The target was a Mycobacterium pyridoxamine 5'-phosphate oxidase, possibly just one domain of it, and the starting binder was a 116-residue nanobody. All structures and binding effects described here were predicted by computation, and none is an experimental result.

Target sequence: MAQRELEELSDAECFELLATGRVGRLVYQDDLGPLAVPVNYAMAGHDIVLRVEGGAKQAAMAQPMLAFEVDHVDEGQQSAWSVLVRGPGAEVDMERIPALLREMDGHFPKPWALGIHNVWLRIVPTTITGRRLGGQRRSW

Starting nanobody: QVQLVESGGGLVRTGGSLRLSCAASGSISSLNVVKWYRQAPGLQREWIATIPQEGNNFYASSVEGRFTGSRENEETVYLYLNNLEPEDTAVYYCEVIVWGRAPSYWGQGTQVTVSS

In silico complex, binder last:
């Protein structure tokens, strides 16, 4: 029986890991129930900034609380981590977009869906939790 | 319609302390999430703290351990600035997010100046 050590991450470690990723899952509700949608993202300070279709933004903004999940699995090294953020959605001020683009420059996400890139959504974290299996980052 | 007012800035010597206030008036009855930012001359606005109504406070590494946010009541949040350094000189702004509402709300800023 294989057993791996599971480590709970601090808030700081969670935000560090979020900063390394490019794709996460936006979790919200629609008429059929909960959805998890893969989206490109970047960090602006501690906020998560996404580009989504207008319909998805409308549904997400209608809710008091969203979730956002990012994970990484390295099967070769038998290591993994995941981070879960909860918090409200908020608009991205158009005046702030140039500053956000500069902050995202080295990690600007490529659009995964053809032609759907023109609306911005911000998730404002109020809780963050994370777990790591294998502890690889600390071994370096 | 909605007014956010930052106050409590001023001139202080290195090592000193200030208490900033973010207060709402008008149609906002609750500050669900308050975020603090600062902007030094010639620099971009920098996030420094997030103070949610529920959940944990978050701080930028540049201020963690020195700045502390607290909620006075549903309409007022404080940011305590301790052990101030000249590099903390900036205009400080609060942003308020209200659950399920349209754009967030911003104040006009309060100046903090730290002399050596």
């Amino acid at each position: 029986m294989a057993q791996r050590e599971l480590e709970e991450l601090s808030d700081a470690e969670c935000f560090e890991l979020l900063a390394t990723g490019r794709v996460g899952r936006l979790v919200y509700q629609d008429d059929l129930g909960p959805l998890a949608v893969p989206v490109n993202y970047a960090m602006a300070g501690h906020d998560i900034v996404l580009r989504v279709e207008g319909g998805a933004k409308q549904a997400a903004m209608a809710q008091p609380m969203l979730a956002f999940e990012v994970d990484h699995v390295d099967e070769g090294q038998q290591s993994a981590w995941s981070v879960l953020v909860r918090g409200p959605g908020a608009e991205v001020d158009m005046e702030r977009i140039p500053a956000l683009l500069r902050e995202m420059d080295g990690h600007f996400p490529k659009p995964w869906a053809l032609g759907i890139h023109n609306v911005w959504l911000r998730i404002v974290p109020t809780t963050i939790t994370g777990r790591r299996l294998g502890g690889q980052r600390r071994s370096w | 319609q909605v007014q956010l007012v930052e106050s409590g800035g001023g001139l202080v010597r290195t090592g000193g302390s200030l208490r900033l206030s973010c207060a709402a008036s008008g149609s906002i009855s609750s500050l669900n999430v308050v975020k603090w930012y600062r902007q030094a001359p010639g620099l971009q606005r920098e996030w420094i703290a997030t103070i949610p109504q529920e959940g944990n406070n978050f701080y930028a590494s540049s201020v963690e351990g020195r700045f502390t946010g607290s909620r006075e009541n549903e309409e007022t949040v404080y940011l305590y600035l301790n052990n101030l350094e000249p590099e903390d000189t900036a205009v400080y702004y609060c942003e308020v997010i209200v659950w399920g509402r349209a754009p967030s709300y911003w104040g006009q800023g309060t100046q903090v100046t730290v002399s050596s």

Residues are numbered sequentially along each chain, not by an antibody scheme. The nanobody sat across strands and loops of the target, reaching a helix at one edge. In CDR1, Val33 rested on target Pro88, and Lys35 formed a salt bridge with target Asp47 while lying near the like-charged Arg122. Framework Trp47 leaned on target His46.

In CDR2, Pro52 lay against target Thr126, Asn56 made a backbone hydrogen bond to it, and Phe58 covered target Asp11, Phe15 and Pro125 through Ile128. From CDR3, Glu95 paired with target Arg122, Ile97 lay across target Pro88 and Val124, and Trp99 met target Pro64 and Pro88. Each candidate was compared with the parent sequence, the best design up to that point.

## Candidate 1

Mutating isoleucine 97 to serine and serine 104 to glycine was predicted to be very harmful. The nanobody could no longer be placed reliably. Ile97 had covered target Pro88 and Val124, whereas Ser104 only grazed target Arg122, so lost hydrophobic contact seemed the likelier cause.

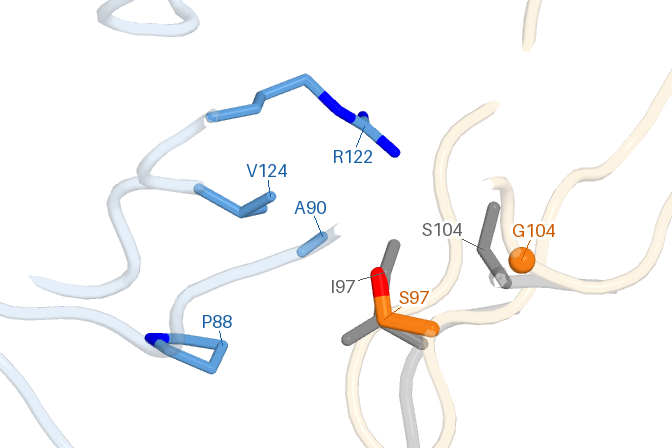
Isoleucine 97 to serine and serine 104 to glycine, overlaid on the parent's pose near target Pro88, Arg122 and Val124, with old side chains gray, new ones orange and target residues blue. In every panel, a dashed line is a polar contact in that particular model; a bond that most other predictions lack is treated as absent in the text.

## Candidate 2

With tryptophan 99 to glutamate and alanine 102 to glycine, predicted binding was improved, and this became the parent sequence. Glu99 kept the contact with target Pro64 but gave up Pro88. Ala102 had only brushed target Glu91, but Gly102 made a backbone-to-backbone hydrogen bond with it, perhaps through glycine's greater conformational freedom.

Elsewhere, Val33 reached target Thr126, Asn56 lost its bond to that residue, and Phe58 left target Thr127. The gain could not be assigned to either mutation alone.

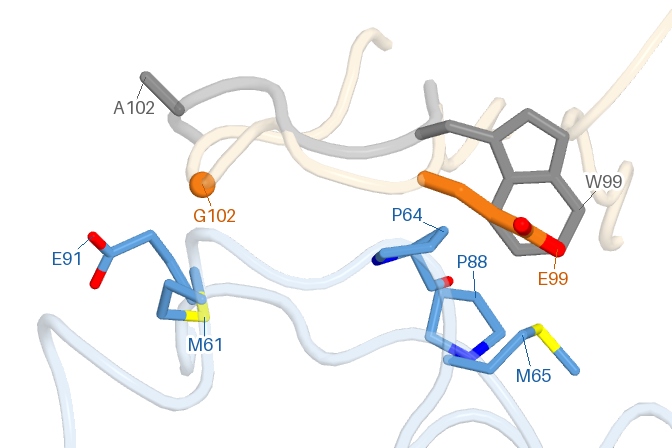
Tryptophan 99 to glutamate and alanine 102 to glycine, with target Pro64, Pro88 and Glu91.

## Candidate 3

Proline 52 to tyrosine, with glycine 100 to aspartate, scored far below the parent. No dependable binding mode emerged. Pro52 had sat against target Thr126 and Gly100 had skimmed target Met61 through Pro64, so either larger side chain may have lacked room.

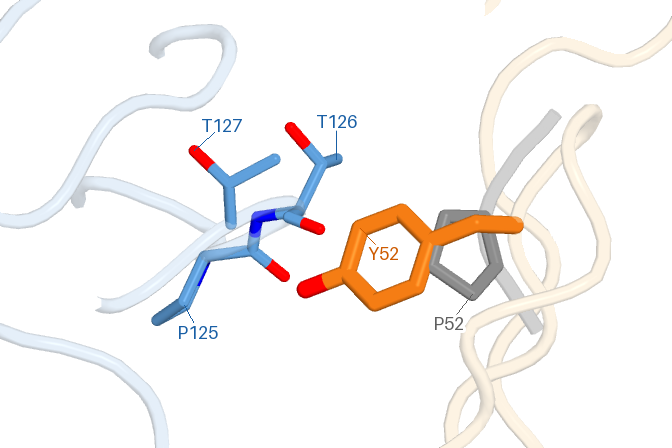
Proline 52 to tyrosine, overlaid on the parent's pose beside target Pro125, Thr126 and Thr127.

## Candidate 4

Asparagine 56 to arginine and phenylalanine 58 to isoleucine left predicted binding essentially unchanged, and the parent was kept. Arg56 formed a salt bridge with target Asp11, where Asn56 had lacked a steady partner. Ile58 held target Asp11, Phe15 and Thr126 but lost Ile128, and binder Glu95 came near the like-charged target Asp47. Gains and losses may have cancelled.

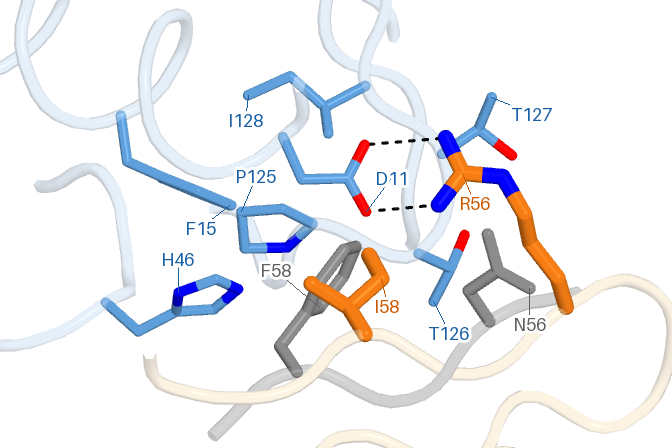
Asparagine 56 to arginine and phenylalanine 58 to isoleucine, with target Asp11, Phe15, Thr126 and Ile128.

## Candidate 5

Tyrosine 59 to threonine plus glutamate 95 to aspartate sharply reduced predicted binding. The complex became uncertain. Tyr59 had made no consistent target contact, but Glu95 had paired with target Arg122, and aspartate, one methylene shorter, may not have reached it.

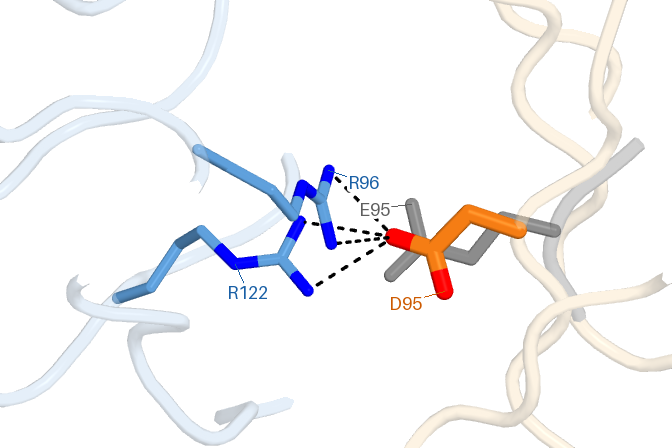
Glutamate 95 to aspartate, with target Arg96 and Arg122.

## Candidate 6

The candidate carrying lysine 35 to arginine and asparagine 56 to leucine scored far below the parent. It found no settled position. Asn56 had no steady contact to lose, whereas Lys35 had bridged to target Asp47 close to Arg122. A bulkier cation may have fitted poorly beside that arginine.

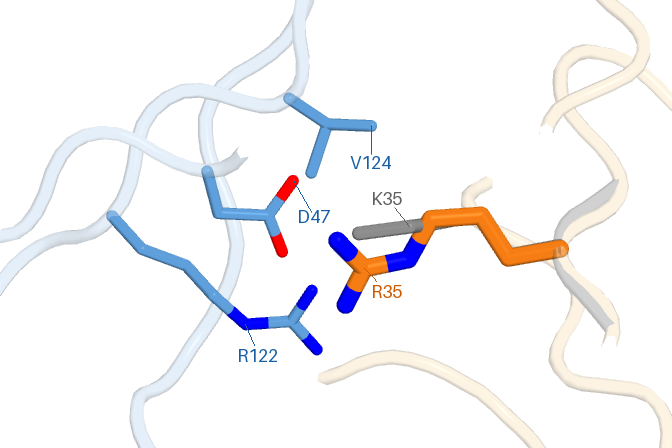
Lysine 35 to arginine, overlaid on the parent's pose near target Asp47, Arg122 and Val124.

## Candidate 7

Leucine 31 to methionine, combined with lysine 35 to arginine, was predicted to be strongly harmful. Placement was again unreliable. Leu31 had not consistently touched the target, so the shared Arg35 was the natural suspect, suggesting that positive charge alone was not enough opposite target Asp47.

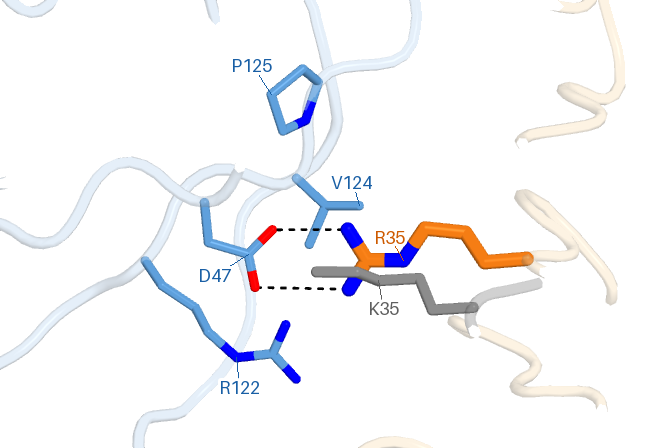
Lysine 35 to arginine, with target Asp47, Arg122, Val124 and Pro125.

## Candidate 8

Asparagine 56 to arginine, with arginine 101 to glutamine, scored above the parent and replaced it. The previously unengaged position 56 now lay against target Asp11 and formed a salt bridge with it. Gln101, like Arg101, only brushed target Met61 and Gly89. The new ion pair, this time with Phe58 intact, was the plausible explanation, though Gln101 may have contributed.

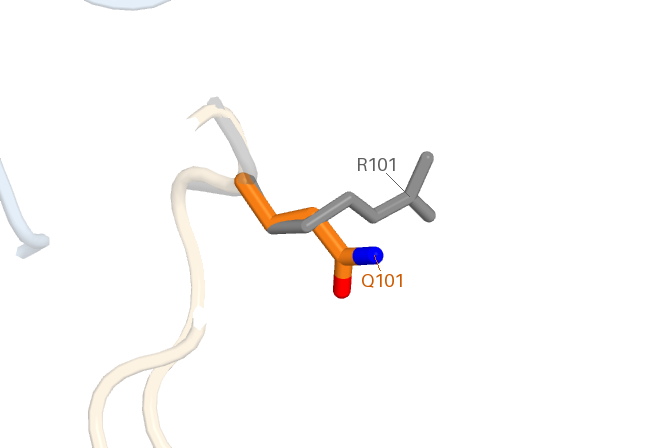
Arginine 101 to glutamine, with no target residue near enough to be drawn.

## Candidate 9

Predicted binding was greatly reduced by isoleucine 97 to asparagine and glycine 102 to arginine. No convincing complex remained. Ile97 had covered target Pro88, Ala90 and Val124, a nonpolar patch ill suited to an amide. Arginine may also have disturbed the backbone bond from position 102 to target Glu91.

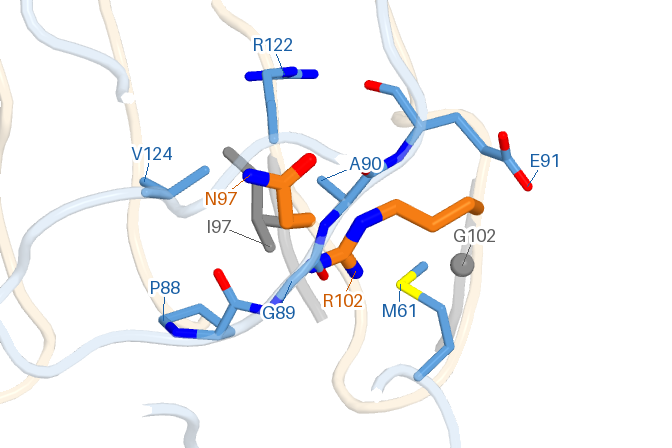
Isoleucine 97 to asparagine and glycine 102 to arginine, overlaid on the parent's pose near target Pro88, Ala90, Glu91 and Val124.

## Candidate 10

Arginine 56 to tyrosine and phenylalanine 58 to tryptophan together scored far below the parent. Tyr56 only grazed target Asp11, and the salt bridge was gone. Trp58 hydrogen-bonded to Asp11 and added target Pro125 and Thr127, while losing His46. The broader aromatic contact apparently could not replace the ion pair, or was itself a poor fit.

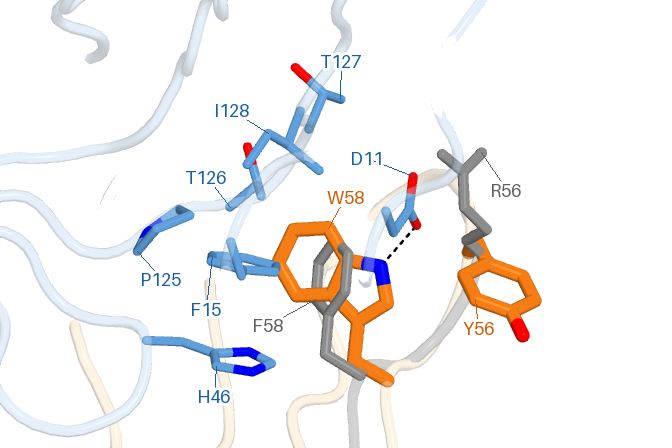
Arginine 56 to tyrosine and phenylalanine 58 to tryptophan, with target Asp11, Phe15, His46 and Pro125 through Ile128.

## Candidate 11

Changing phenylalanine 58 to threonine and glycine 102 to serine was predicted to be very harmful. The nanobody's position became doubtful. Threonine probably could not cover the ring's footprint, including target Phe15 and Ile128, and serine may have hindered the backbone bond to target Glu91.

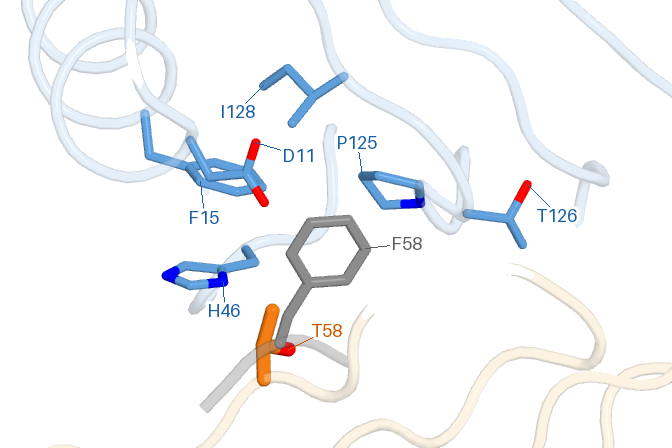
Phenylalanine 58 to threonine, with target Asp11, Phe15, His46, Thr126 and Ile128.

## Candidate 12

With arginine 56 to lysine and isoleucine 97 to tryptophan, predicted binding was much reduced. No trustworthy arrangement was found. Lysine retained the charge that had paired with target Asp11, so suspicion fell more on the indole, perhaps too large for the space over target Pro88, Ala90 and Val124.

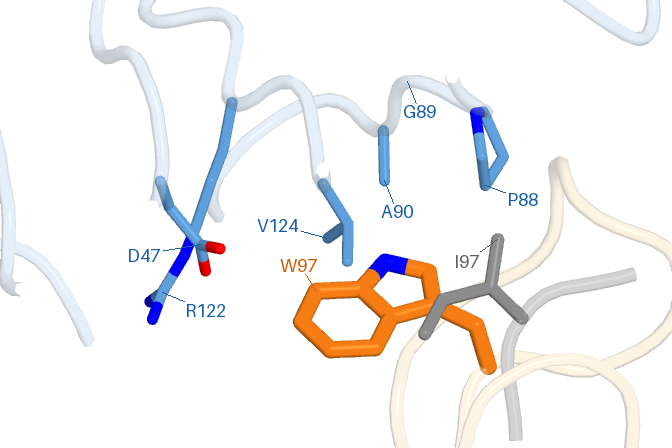
Isoleucine 97 to tryptophan, with target Pro88, Ala90, Arg122 and Val124.

## Candidate 13

Threonine 50 to valine plus glutamate 99 to glutamine scored below the parent. Position 50 stayed in slight contact with target Pro125, now also Val124. Gln99 kept target Pro64 and Pro88, added Met65, and hydrogen-bonded to the backbone of target Ala60, Gln63 and Gly89. Binder Pro103 gained target Asp93, while Ile97 lost target Ala90. These mostly richer contacts did not explain the decline.

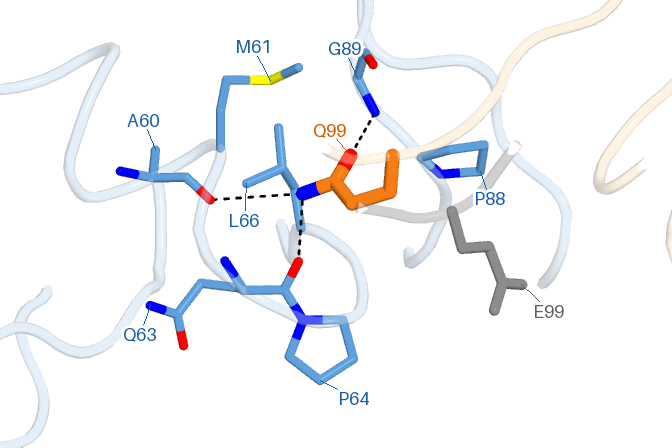
Glutamate 99 to glutamine, with target Ala60, Gln63, Pro64, Pro88 and Gly89.

## Candidate 14

Phenylalanine 58 to serine and isoleucine 97 to asparagine were predicted to be severely harmful. The complex could not be modelled with confidence. Smaller polar groups had replaced the hydrophobic side chains over both target Phe15 and target Val124, probably weakening both patches.

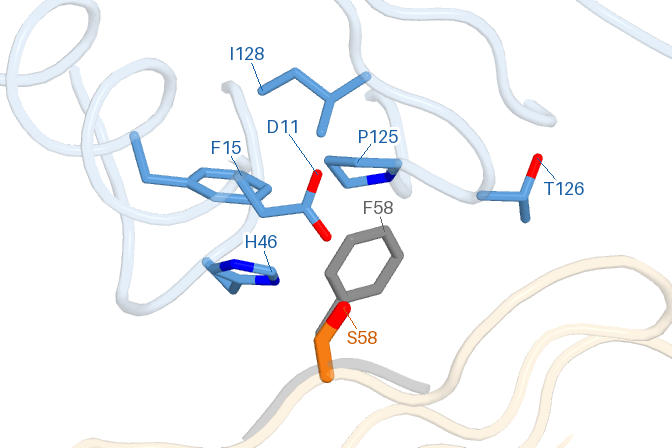
Phenylalanine 58 to serine, overlaid on the parent's pose near target Phe15, Thr126 and Ile128.

## Candidate 15

Predicted binding was reduced by proline 52 to isoleucine with glycine 100 to alanine. Ile52 still met target Thr126, and Ala100 made only light contact with target Met61 through Pro64, much as glycine had. Binder Val33 lost target Pro88, hinting at a small shift that either mutation could have caused.

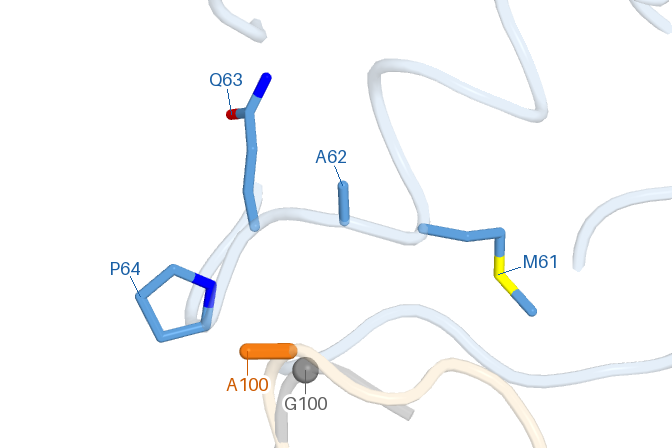
Glycine 100 to alanine, with target Met61, Ala62, Gln63 and Pro64.

## Candidate 16

The pairing of isoleucine 97 to methionine and glycine 102 to isoleucine scored far below the parent. Its placement was unresolved. Methionine stayed hydrophobic but may have matched target Pro88, Ala90 and Val124 less well, and a branched residue at 102 may have prevented the backbone approach to target Glu91.

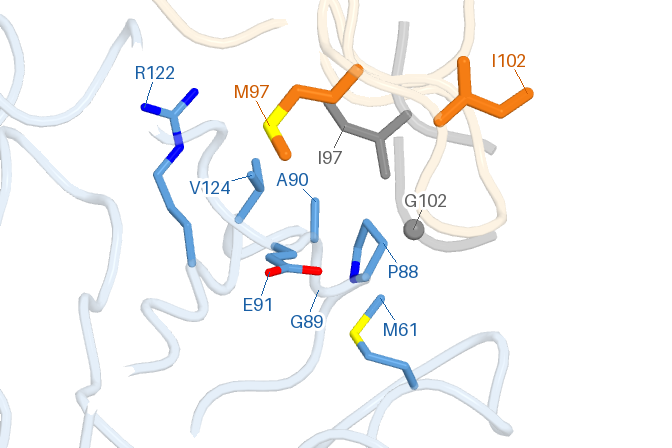
Isoleucine 97 to methionine and glycine 102 to isoleucine, with target Pro88, Ala90, Glu91 and Val124.

## Candidate 17

Phenylalanine 58 to serine, with glutamine 101 to methionine, greatly reduced predicted binding. Ser58 just reached target His46, abandoning Asp11, Phe15, Thr126 and Ile128. Met101 brushed target Met61 and Gly89 as glutamine had, which pointed to the missing ring as the main cause.

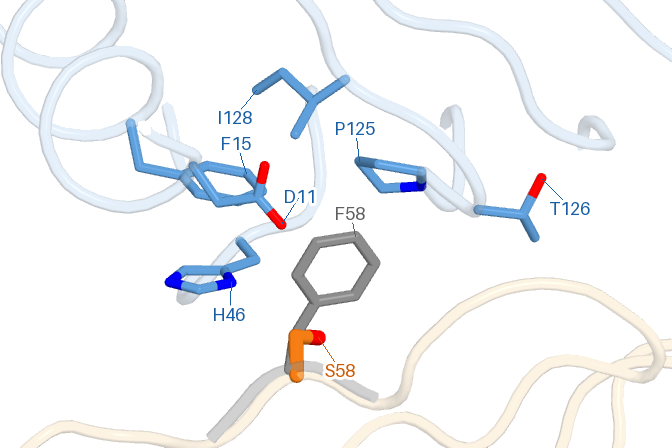
Phenylalanine 58 to serine, with target Asp11, Phe15, His46, Thr126 and Ile128.

## The design and its site

The best design was candidate 8, carrying asparagine 56 to arginine, tryptophan 99 to glutamate, arginine 101 to glutamine and alanine 102 to glycine. It scored far above the start, with a moderately confident predicted interface in which Ser104 also hydrogen-bonded to target Arg122.

Final nanobody: QVQLVESGGGLVRTGGSLRLSCAASGSISSLNVVKWYRQAPGLQREWIATIPQEGRNFYASSVEGRFTGSRENEETVYLYLNNLEPEDTAVYYCEVIVEGQGPSYWGQGTQVTVSS

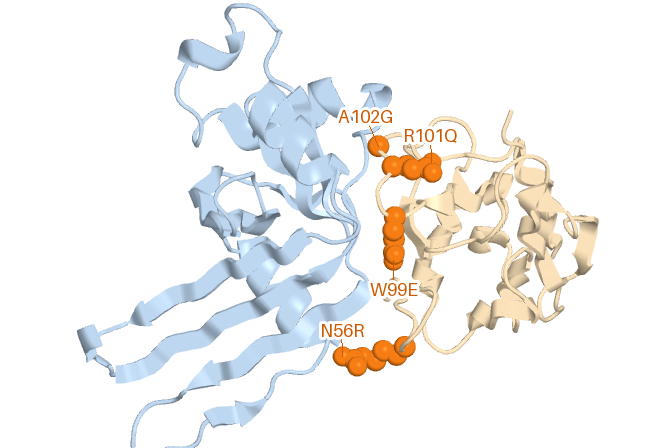
The final complex, with the target pale blue, the binder pale orange and side chains differing from the start as orange spheres.

Because mutations came in pairs, preferences at single positions remained inferences. The predictions favored hydrophobic side chains of matching size at two binder positions: phenylalanine at 58, over target Phe15, Thr126 and Ile128, and isoleucine at 97, over target Pro88, Ala90 and Val124. Around these they favored Lys35 opposite target Asp47, Glu95 opposite target Arg122 and Arg56 opposite target Asp11. Glycine suited position 102, with its backbone bonded to target Glu91, and the best design kept Pro52, Glu99 and Gly100.

The predictions argued against small polar residues at 58 or 97, added bulk at 52, 100 or 102, and even conservative swaps at 35 or 95. Extra contacts alone did not ensure better predicted binding to this target.